A binder for this site faces a mixed chemical problem. The target, an EAL domain-containing protein from Roseobacteraceae, presents aliphatic and aromatic side chains alongside lysines and arginines, so a partner must cover nonpolar surface while accommodating the charges nearby. The binder here is a nanobody. All structures and outcomes below are predictions from a model, and none has been checked by experiment.

Target sequence: MEGYELLHENSYDYCLCNTLRVEVSQAEEALGAILYAISRNPSGFKVVVEPNIYLAKISERPQEGLPLFRIFFRLHEEKKRVDLLYVDHG

Starting nanobody: QVQLQESGGGLVQAGGSLRLSCAASGSTSNIYLMGWYRQAPGKQRELVAHSLGDVPLYYADSVKGRFTISRDNAKNTVYLQMNSLKPEDTAVYYCNARLLDDDGDPYDYWGQGTQVTVSS

Numbering is sequential along each chain and follows no antibody scheme. Every substitution is in the binder. Each trial is compared with the baseline, the best design so far, and its substitutions carry forward only if it brings a predicted gain.

## Trial 1: V55F

The binder's Val55, in CDR2, rests against target Ser11 and Tyr86. Replacing it with phenylalanine is predicted to be about neutral, and the baseline stands. The ring keeps Ser11 but trades Tyr86 for target Leu85, so the added bulk seems only to exchange one contact for another.

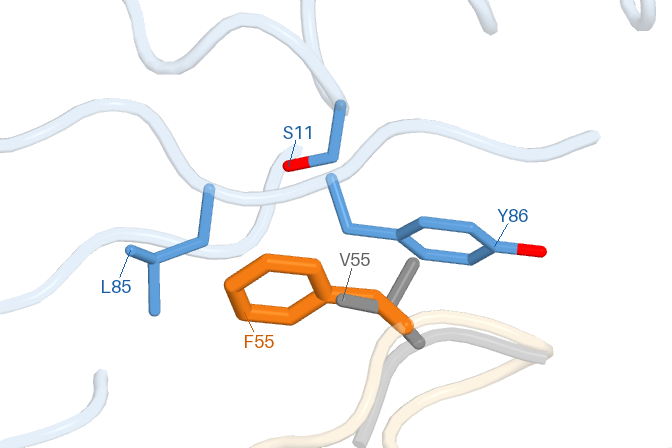
V55F near target Ser11, Leu85 and Tyr86, with the old side chain gray, the new one orange and target residues blue. Throughout, dashed lines are the polar contacts of just the one model drawn; only those that persist from model to model count as bonds in the text.

## Trial 2: N30G

Asn30, in the binder's CDR1, only grazes target Arg70. Glycine here brings a large predicted loss. Gly30 makes no lasting contact, the pose shifts, and binder Val55 and Leu57 leave target Tyr86 and Ile53, respectively. Such a faint original contact does not explain this result.

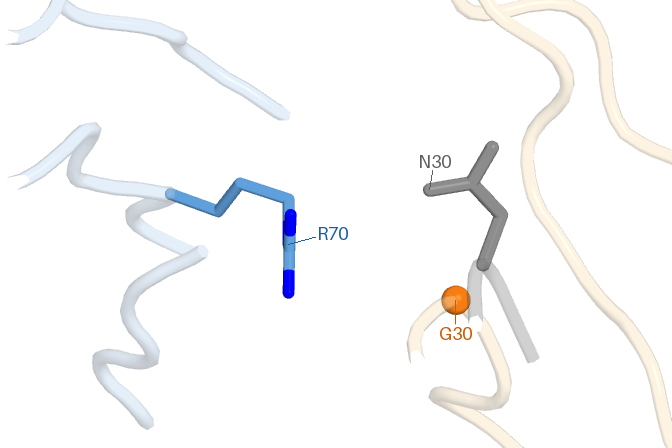
N30G beside target Arg70.

## Trial 3: I31K, Y32R, R98S

Binder Ile31 brushes target Arg70. Binder Tyr32 and Arg98 both hydrogen-bond to the backbone of target Val48; Tyr32 also packs against Val48 and Phe72, while Arg98 forms a salt bridge with target Glu50. The three substitutions give a large predicted loss, with no reliably placed complex. Replacing both hydrogen-bonding residues while adding positive charge near Arg70 is a plausible cause.

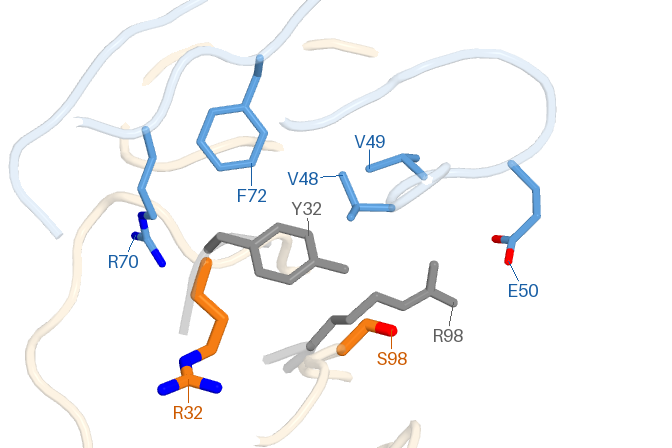
Y32R and R98S, laid onto the baseline pose, with target Val48, Glu50, Arg70 and Phe72.

## Trial 4: Y32W, H50P, G104N

Binder Tyr32, which holds target Val48 and Phe72, changes along with binder His50 and Gly104, which lightly touch target Val49 and Lys46, respectively. The predicted loss is large, and the binding mode becomes uncertain. Tryptophan lacks tyrosine's hydroxyl and proline may distort the binder's strand, but their effects cannot be separated.

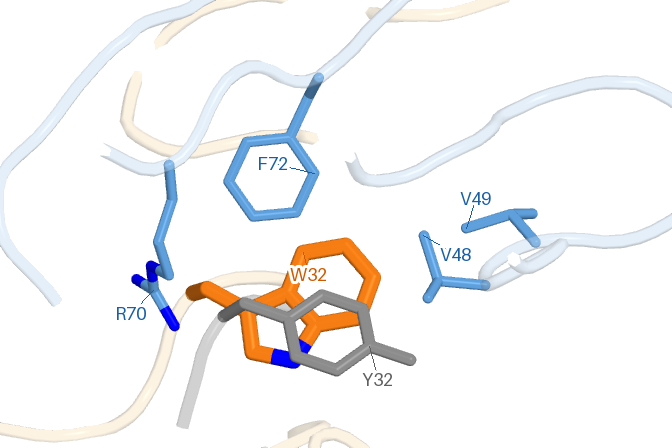
Y32W among target Val48, Val49, Arg70 and Phe72.

## Trial 5: L33I, G53V, L100G

Binder Leu33 packs against target Val49, binder Gly53 skims target Tyr86, and binder Leu100 meets target Leu55. Substituting all three produces a large predicted loss and no dependable pose. Reshaping one nonpolar contact while deleting another may leave too little to seat the binder.

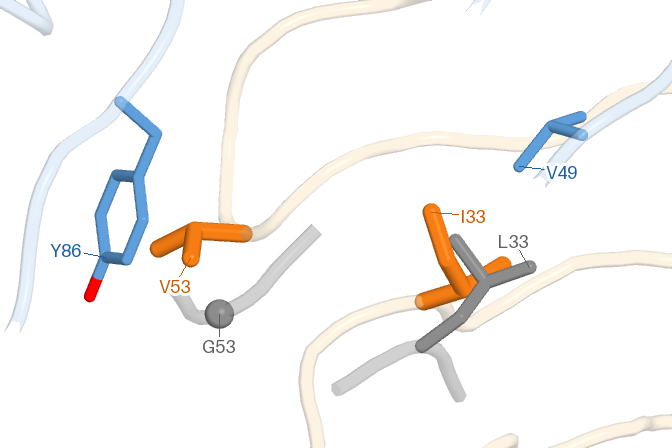
L33I and G53V with target Val49 and Tyr86.

## Trial 6: N30G, G53V, V55F

Three substitutions already seen now come together. In the baseline, binder Asn30 grazes target Arg70, Gly53 skims target Tyr86, and Val55 rests on target Ser11 and Tyr86. The result is a predicted gain, and this variant becomes the baseline.

Binder Val53 and Phe55 both pack against Tyr86, and Phe55 keeps Ser11. Binder Asp54 gains a hydrogen bond to Tyr86 as Leu52 moves off it, while Gly30 makes no lasting contact. Closer enclosure of the tyrosine may help. Since N30G alone is costly and V55F alone neutral, their effects appear to depend on context.

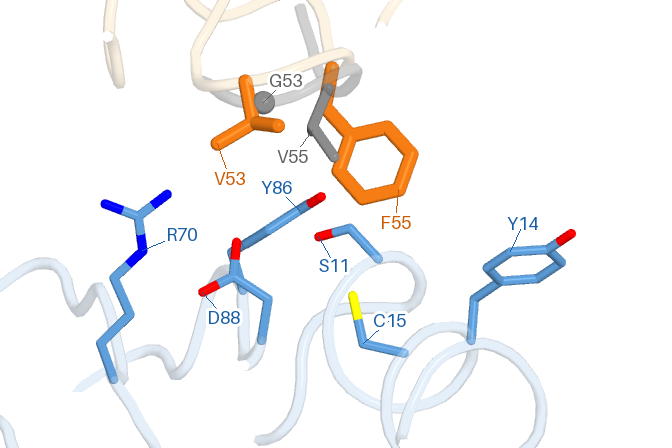
V55F and G53V with target Ser11, Tyr14, Cys15 and Tyr86.

## Trial 7: L33Y, F55N, D103Q

Binder Leu33 covers target Val49, Phe55 covers target Ser11 and Tyr86, and Asp103 lies at the fringe of target Lys46. A large predicted loss follows their replacement, and the model cannot settle on a pose. Tyrosine may crowd Val49, and a small polar asparagine is probably a poor stand-in for the ring.

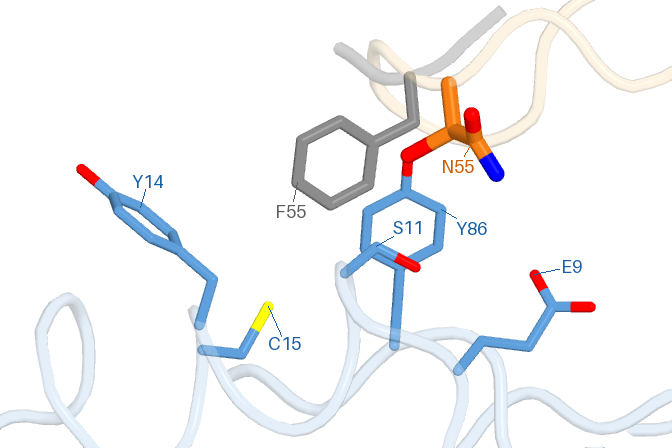
F55N near target Ser11, Tyr14, Cys15 and Tyr86.

## Trial 8: L52F, D54T, L57M

In the binder's CDR2, Leu52 packs against target Phe72 and Leu85, Asp54 hydrogen-bonds to target Tyr86, and Leu57 contacts target Ile53. Changing them gives a large predicted loss. Phe52 keeps Phe72 but swaps Leu85 for Tyr86, Thr54 loses the hydrogen bond, and Met57 retains Ile53. Binder Leu100 regains target Leu55, apparently too little to offset the changes in CDR2.

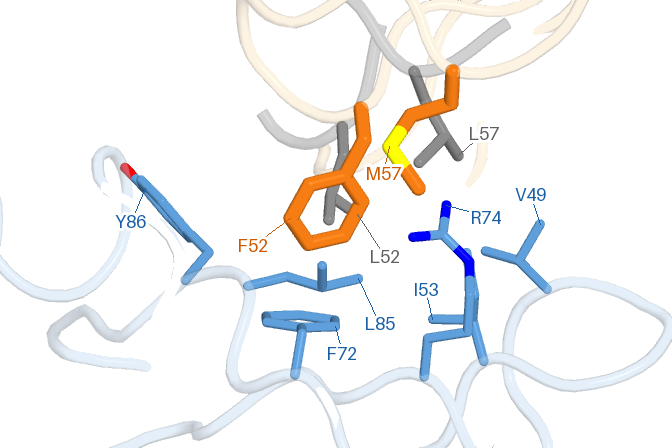
L52F and L57M with target Ile53, Phe72, Leu85 and Tyr86.

## Trial 9: L52V

Binder Leu52, lying against target Phe72 and Leu85, is shortened to valine. This single substitution causes a large predicted loss and leaves no trustworthy pose. Valine is also nonpolar, so the position probably needs leucine's particular reach and shape.

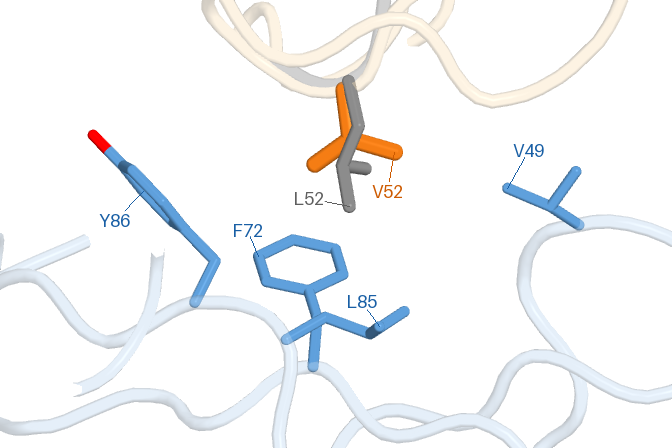
L52V with target Val49, Phe72, Leu85 and Tyr86.

## Trial 10: L52I, V53G, F55V

Binder Leu52 contacts target Phe72 and Leu85, while Val53 and Phe55 share target Tyr86 and Phe55 also reaches target Ser11. The outcome is a large predicted loss. Ile52 swaps Leu85 for Tyr86, Gly53 hardly reaches Tyr86, and Val55 keeps only that tyrosine. The pose shifts, costing binder Asp54 and Arg98 their hydrogen bonds and Leu57 its packing. This fits a preference for leucine at 52, though the other substitutions may contribute.

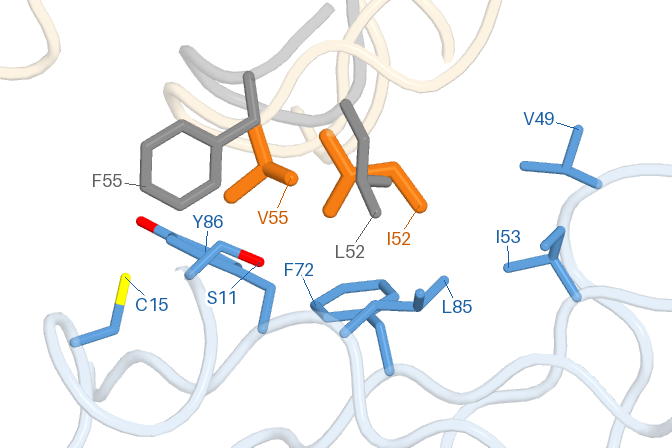
L52I and F55V with target Ser11, Phe72, Leu85 and Tyr86.

## Trial 11: D54Q, D102F, G104E

Binder Asp54 hydrogen-bonds to target Tyr86. In CDR3, Asp102 has no regular partner, and the backbone of Gly104 now hydrogen-bonds to target Lys46. The substitutions yield a predicted gain, and all three enter the baseline.

Gln54 and Glu104 preserve those hydrogen bonds, and Glu104 adds a salt bridge with target Lys57. Binder Phe55 extends to target Tyr14, while Phe102 remains unengaged. An acid beside two lysines is an appealing explanation, but its contribution is not isolated.

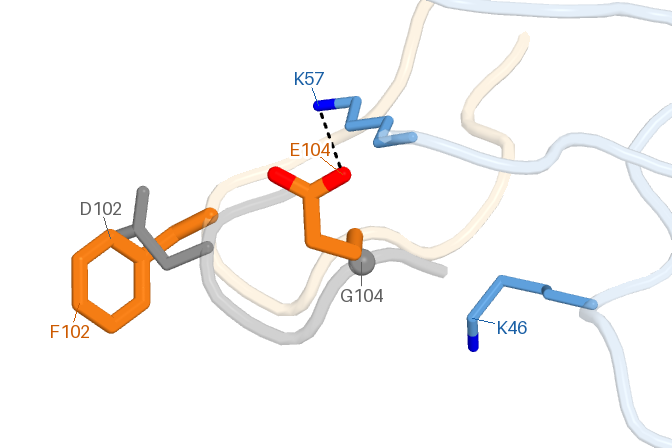
G104E and D102F with target Lys46 and Lys57.

## Trial 12: V53E, R98G, L100N

Binder Val53 packs against target Tyr86, Arg98 engages target Glu50 and the Val48 backbone, and Leu100 brushes target Val48 and Leu55. Replacing them brings a large predicted loss, with the binder's placement unresolved. Losing both of the arginine's interactions may matter, as may putting polar groups against nonpolar surface.

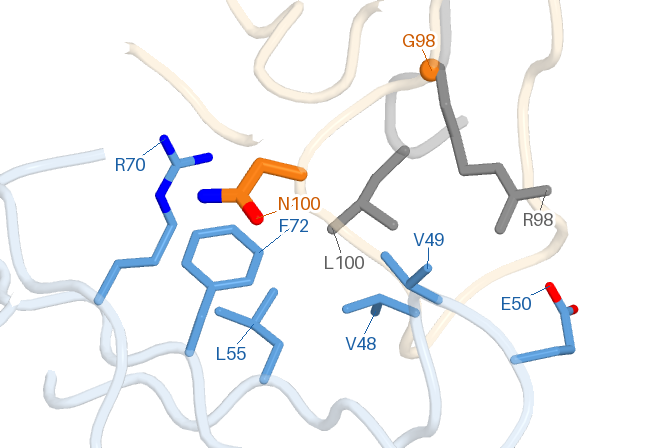
L100N and R98G, laid onto the baseline pose, with target Val48, Glu50 and Leu55.

## Trial 13: L33D, V53S, E104D

Binder Leu33 sits on target Val49, Val53 sits on target Tyr86, and Glu104 links target Lys46 and Lys57. The variant shows a predicted loss.

Asp33 still meets Val49, and Ser53 packs against Tyr86 and hydrogen-bonds to it. Asp104 keeps the salt bridge and packs against target Leu55 and Lys57, but loses the bond to Lys46. Binder Gln54 and Arg98 lose their hydrogen bonds, and binder Leu57 moves from target Ile53 to Arg74 and Leu85. The new contacts seem not to repay these losses or the cost of a charge against Val49.

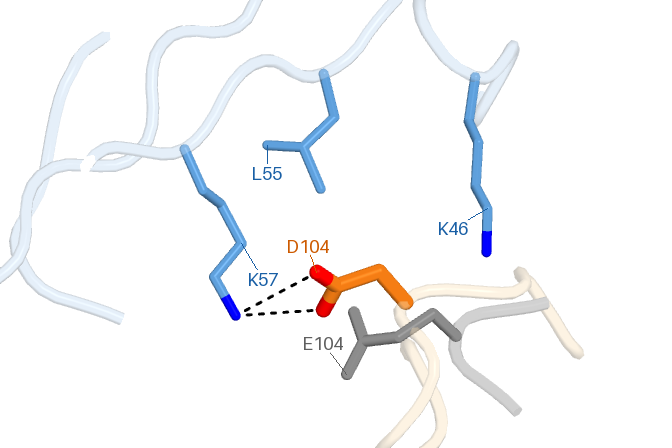
E104D with target Lys46, Leu55 and Lys57.

## Trial 14: F55G

Binder Phe55 spans target Ser11, Tyr14 and Tyr86. Removing its side chain gives a large predicted loss. Gly55 only skims Ser11 and target Leu85, and binder Leu52 leaves target Phe72. Binder Gln54 packs against target Cys15 and Tyr86 but loses its hydrogen bond. A side chain at 55 appears to support the whole loop's fit.

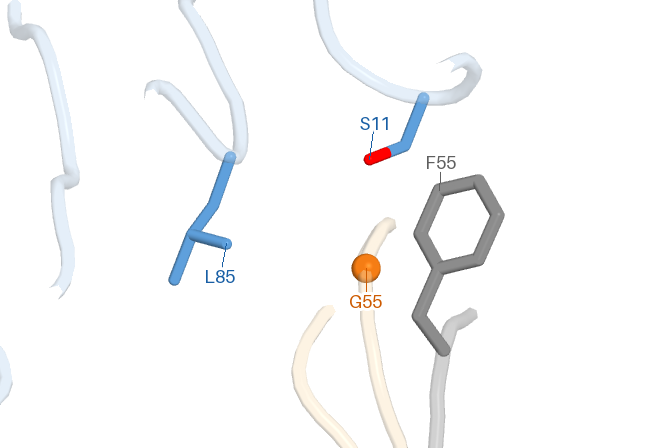
F55G, with the old binder laid onto the new pose, near target Ser11 and Leu85.

## Trial 15: H50V, L100Y, E104D

Binder His50 grazes target Val49, Leu100 brushes target Val48 and Leu55, and Glu104 holds target Lys46 and Lys57. The predicted loss is large. Val50 has no stable contact, and Asp104 scarcely reaches either lysine. Tyr100 packs against Val48, Leu55 and target Phe72, while binder Tyr32 leaves Val48 for target Tyr86 and Asp88, and Gln54 loses its hydrogen bond. The new ring may displace Tyr32, so its extra packing could come at a price.

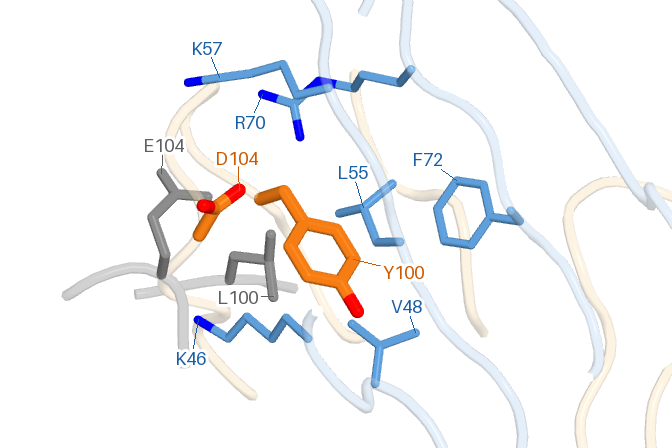
L100Y and E104D with target Lys46, Val48, Leu55, Lys57 and Phe72.

## Trial 16: V53G, F55V, E104P

Binder Val53 contacts target Tyr86, Phe55 spans target Ser11, Tyr14 and Tyr86, and Glu104 engages both target lysines, 46 and 57. Together the substitutions produce a large predicted loss. Gly53 skims Tyr86, Val55 keeps only Ser11, and Pro104, with no charge or backbone NH, merely grazes Lys46. Binder Gln54 loses its hydrogen bond and Pro106 leaves target Val48. New backbone bonds from binder Gly30 and Ile31 to target Arg70 apparently cannot compensate.

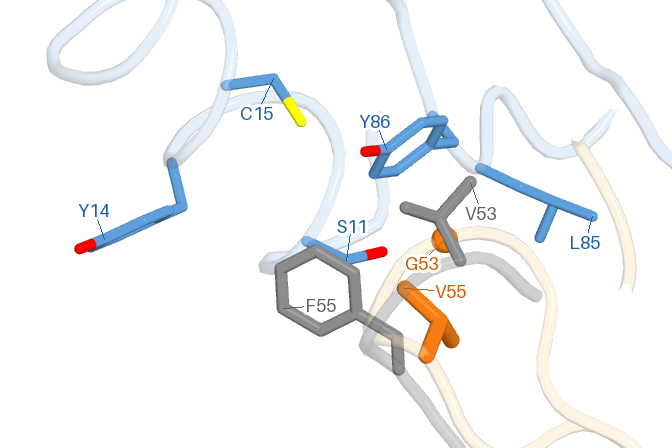
F55V and V53G with target Ser11, Tyr14, Leu85 and Tyr86.

## Trial 17: Y32R, L57I, R98G

Binder Tyr32 and Arg98 share the backbone of target Val48 and also contact target Phe72 and Glu50, respectively; binder Leu57 rests on target Ile53. Their replacement leads to a large predicted loss. Arg32 pairs with target Asp88 but sits near the like charge of Arg70, and Gly98 loses contact. Ile57 keeps Ile53 and adds a backbone bond to target Arg74. The pose shifts, probably because both bonds to Val48 are gone.

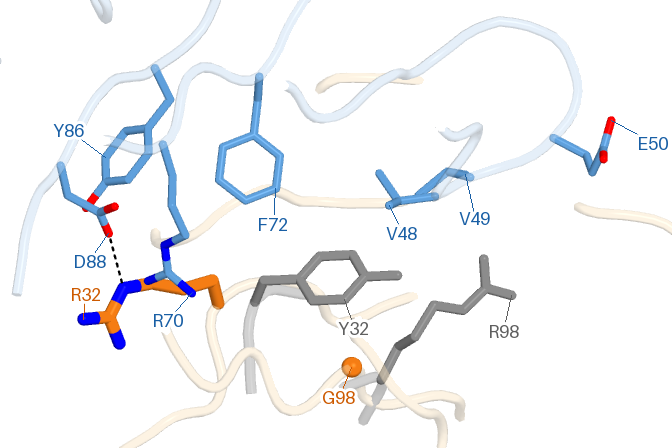
Y32R and R98G with target Val48, Glu50, Arg70, Phe72 and Asp88.

## Trial 18: V53G

Binder Val53, packed against target Tyr86, returns to glycine with no other substitution. This is a predicted gain, and the variant becomes the baseline. Gly53 hardly touches Tyr86 and binder Gln54 loses its bond to it, but binder Gly30 gains a backbone hydrogen bond to target Arg70 and binder Leu100 packs against target Leu55. Glycine may let the loops settle better in this background. The loss in trial 16 therefore points to F55V, E104P or both.

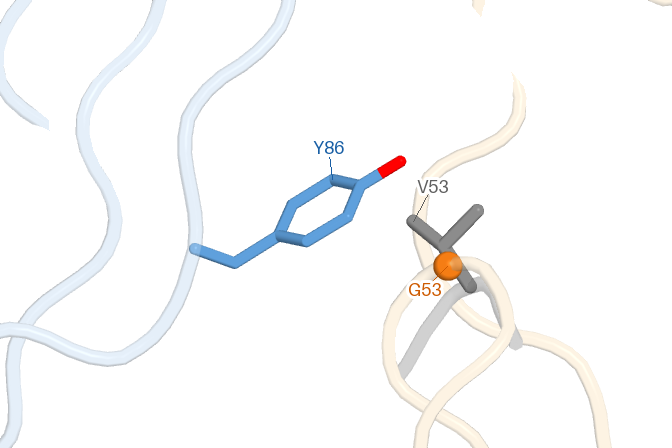
V53G beside target Tyr86.

This last variant is the best overall. It carries N30G, D54Q, V55F, D102F and G104E, and shows a large predicted gain over the start, with a confidently modelled interface.

Final nanobody: QVQLQESGGGLVQAGGSLRLSCAASGSTSGIYLMGWYRQAPGKQRELVAHSLGQFPLYYADSVKGRFTISRDNAKNTVYLQMNSLKPEDTAVYYCNARLLDFDEDPYDYWGQGTQVTVSS

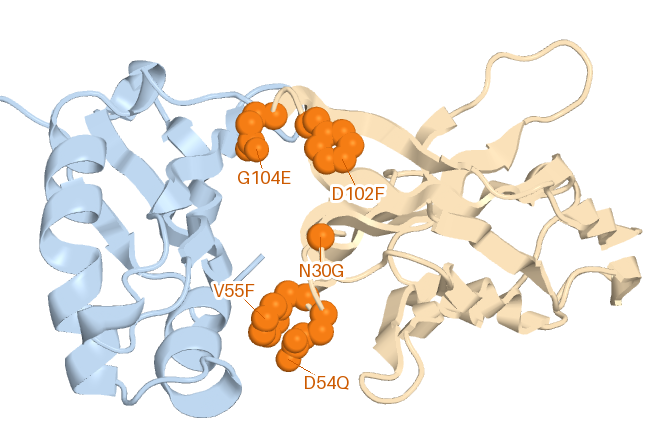
The final complex, with the target pale blue, the binder pale orange and the side chains that differ from the start as orange spheres.

The predictions favor a closely fitted nonpolar core. Binder Leu52 lies against target Phe72, Leu85 and Tyr86, and Phe55 spreads over target Ser11, Tyr14, Cys15 and Tyr86; single substitutions support these two positions most directly. Binder Leu33, Leu57, Leu100 and Pro106 cover target Val49, Ile53, Leu55 and Val48, respectively.

Around that core, the predictions favor binder Tyr32 and Arg98 hydrogen-bonded to the target's Val48 backbone, with the tyrosine ring against Val48 and Phe72. They also favor acids facing the target's lysines, with binder Glu104 paired to Lys57 and Asp105 to Lys46. Glycine suits binder position 53 in the final context, where the backbone of Gly30 reaches target Arg70.

The predictions argue against shortening binder Leu52 or removing the side chain at 55. Less directly, since these substitutions come in groups, they argue against replacing Tyr32 or Arg98, adding positive charge beside target Arg70, and putting polar groups on the nonpolar patches.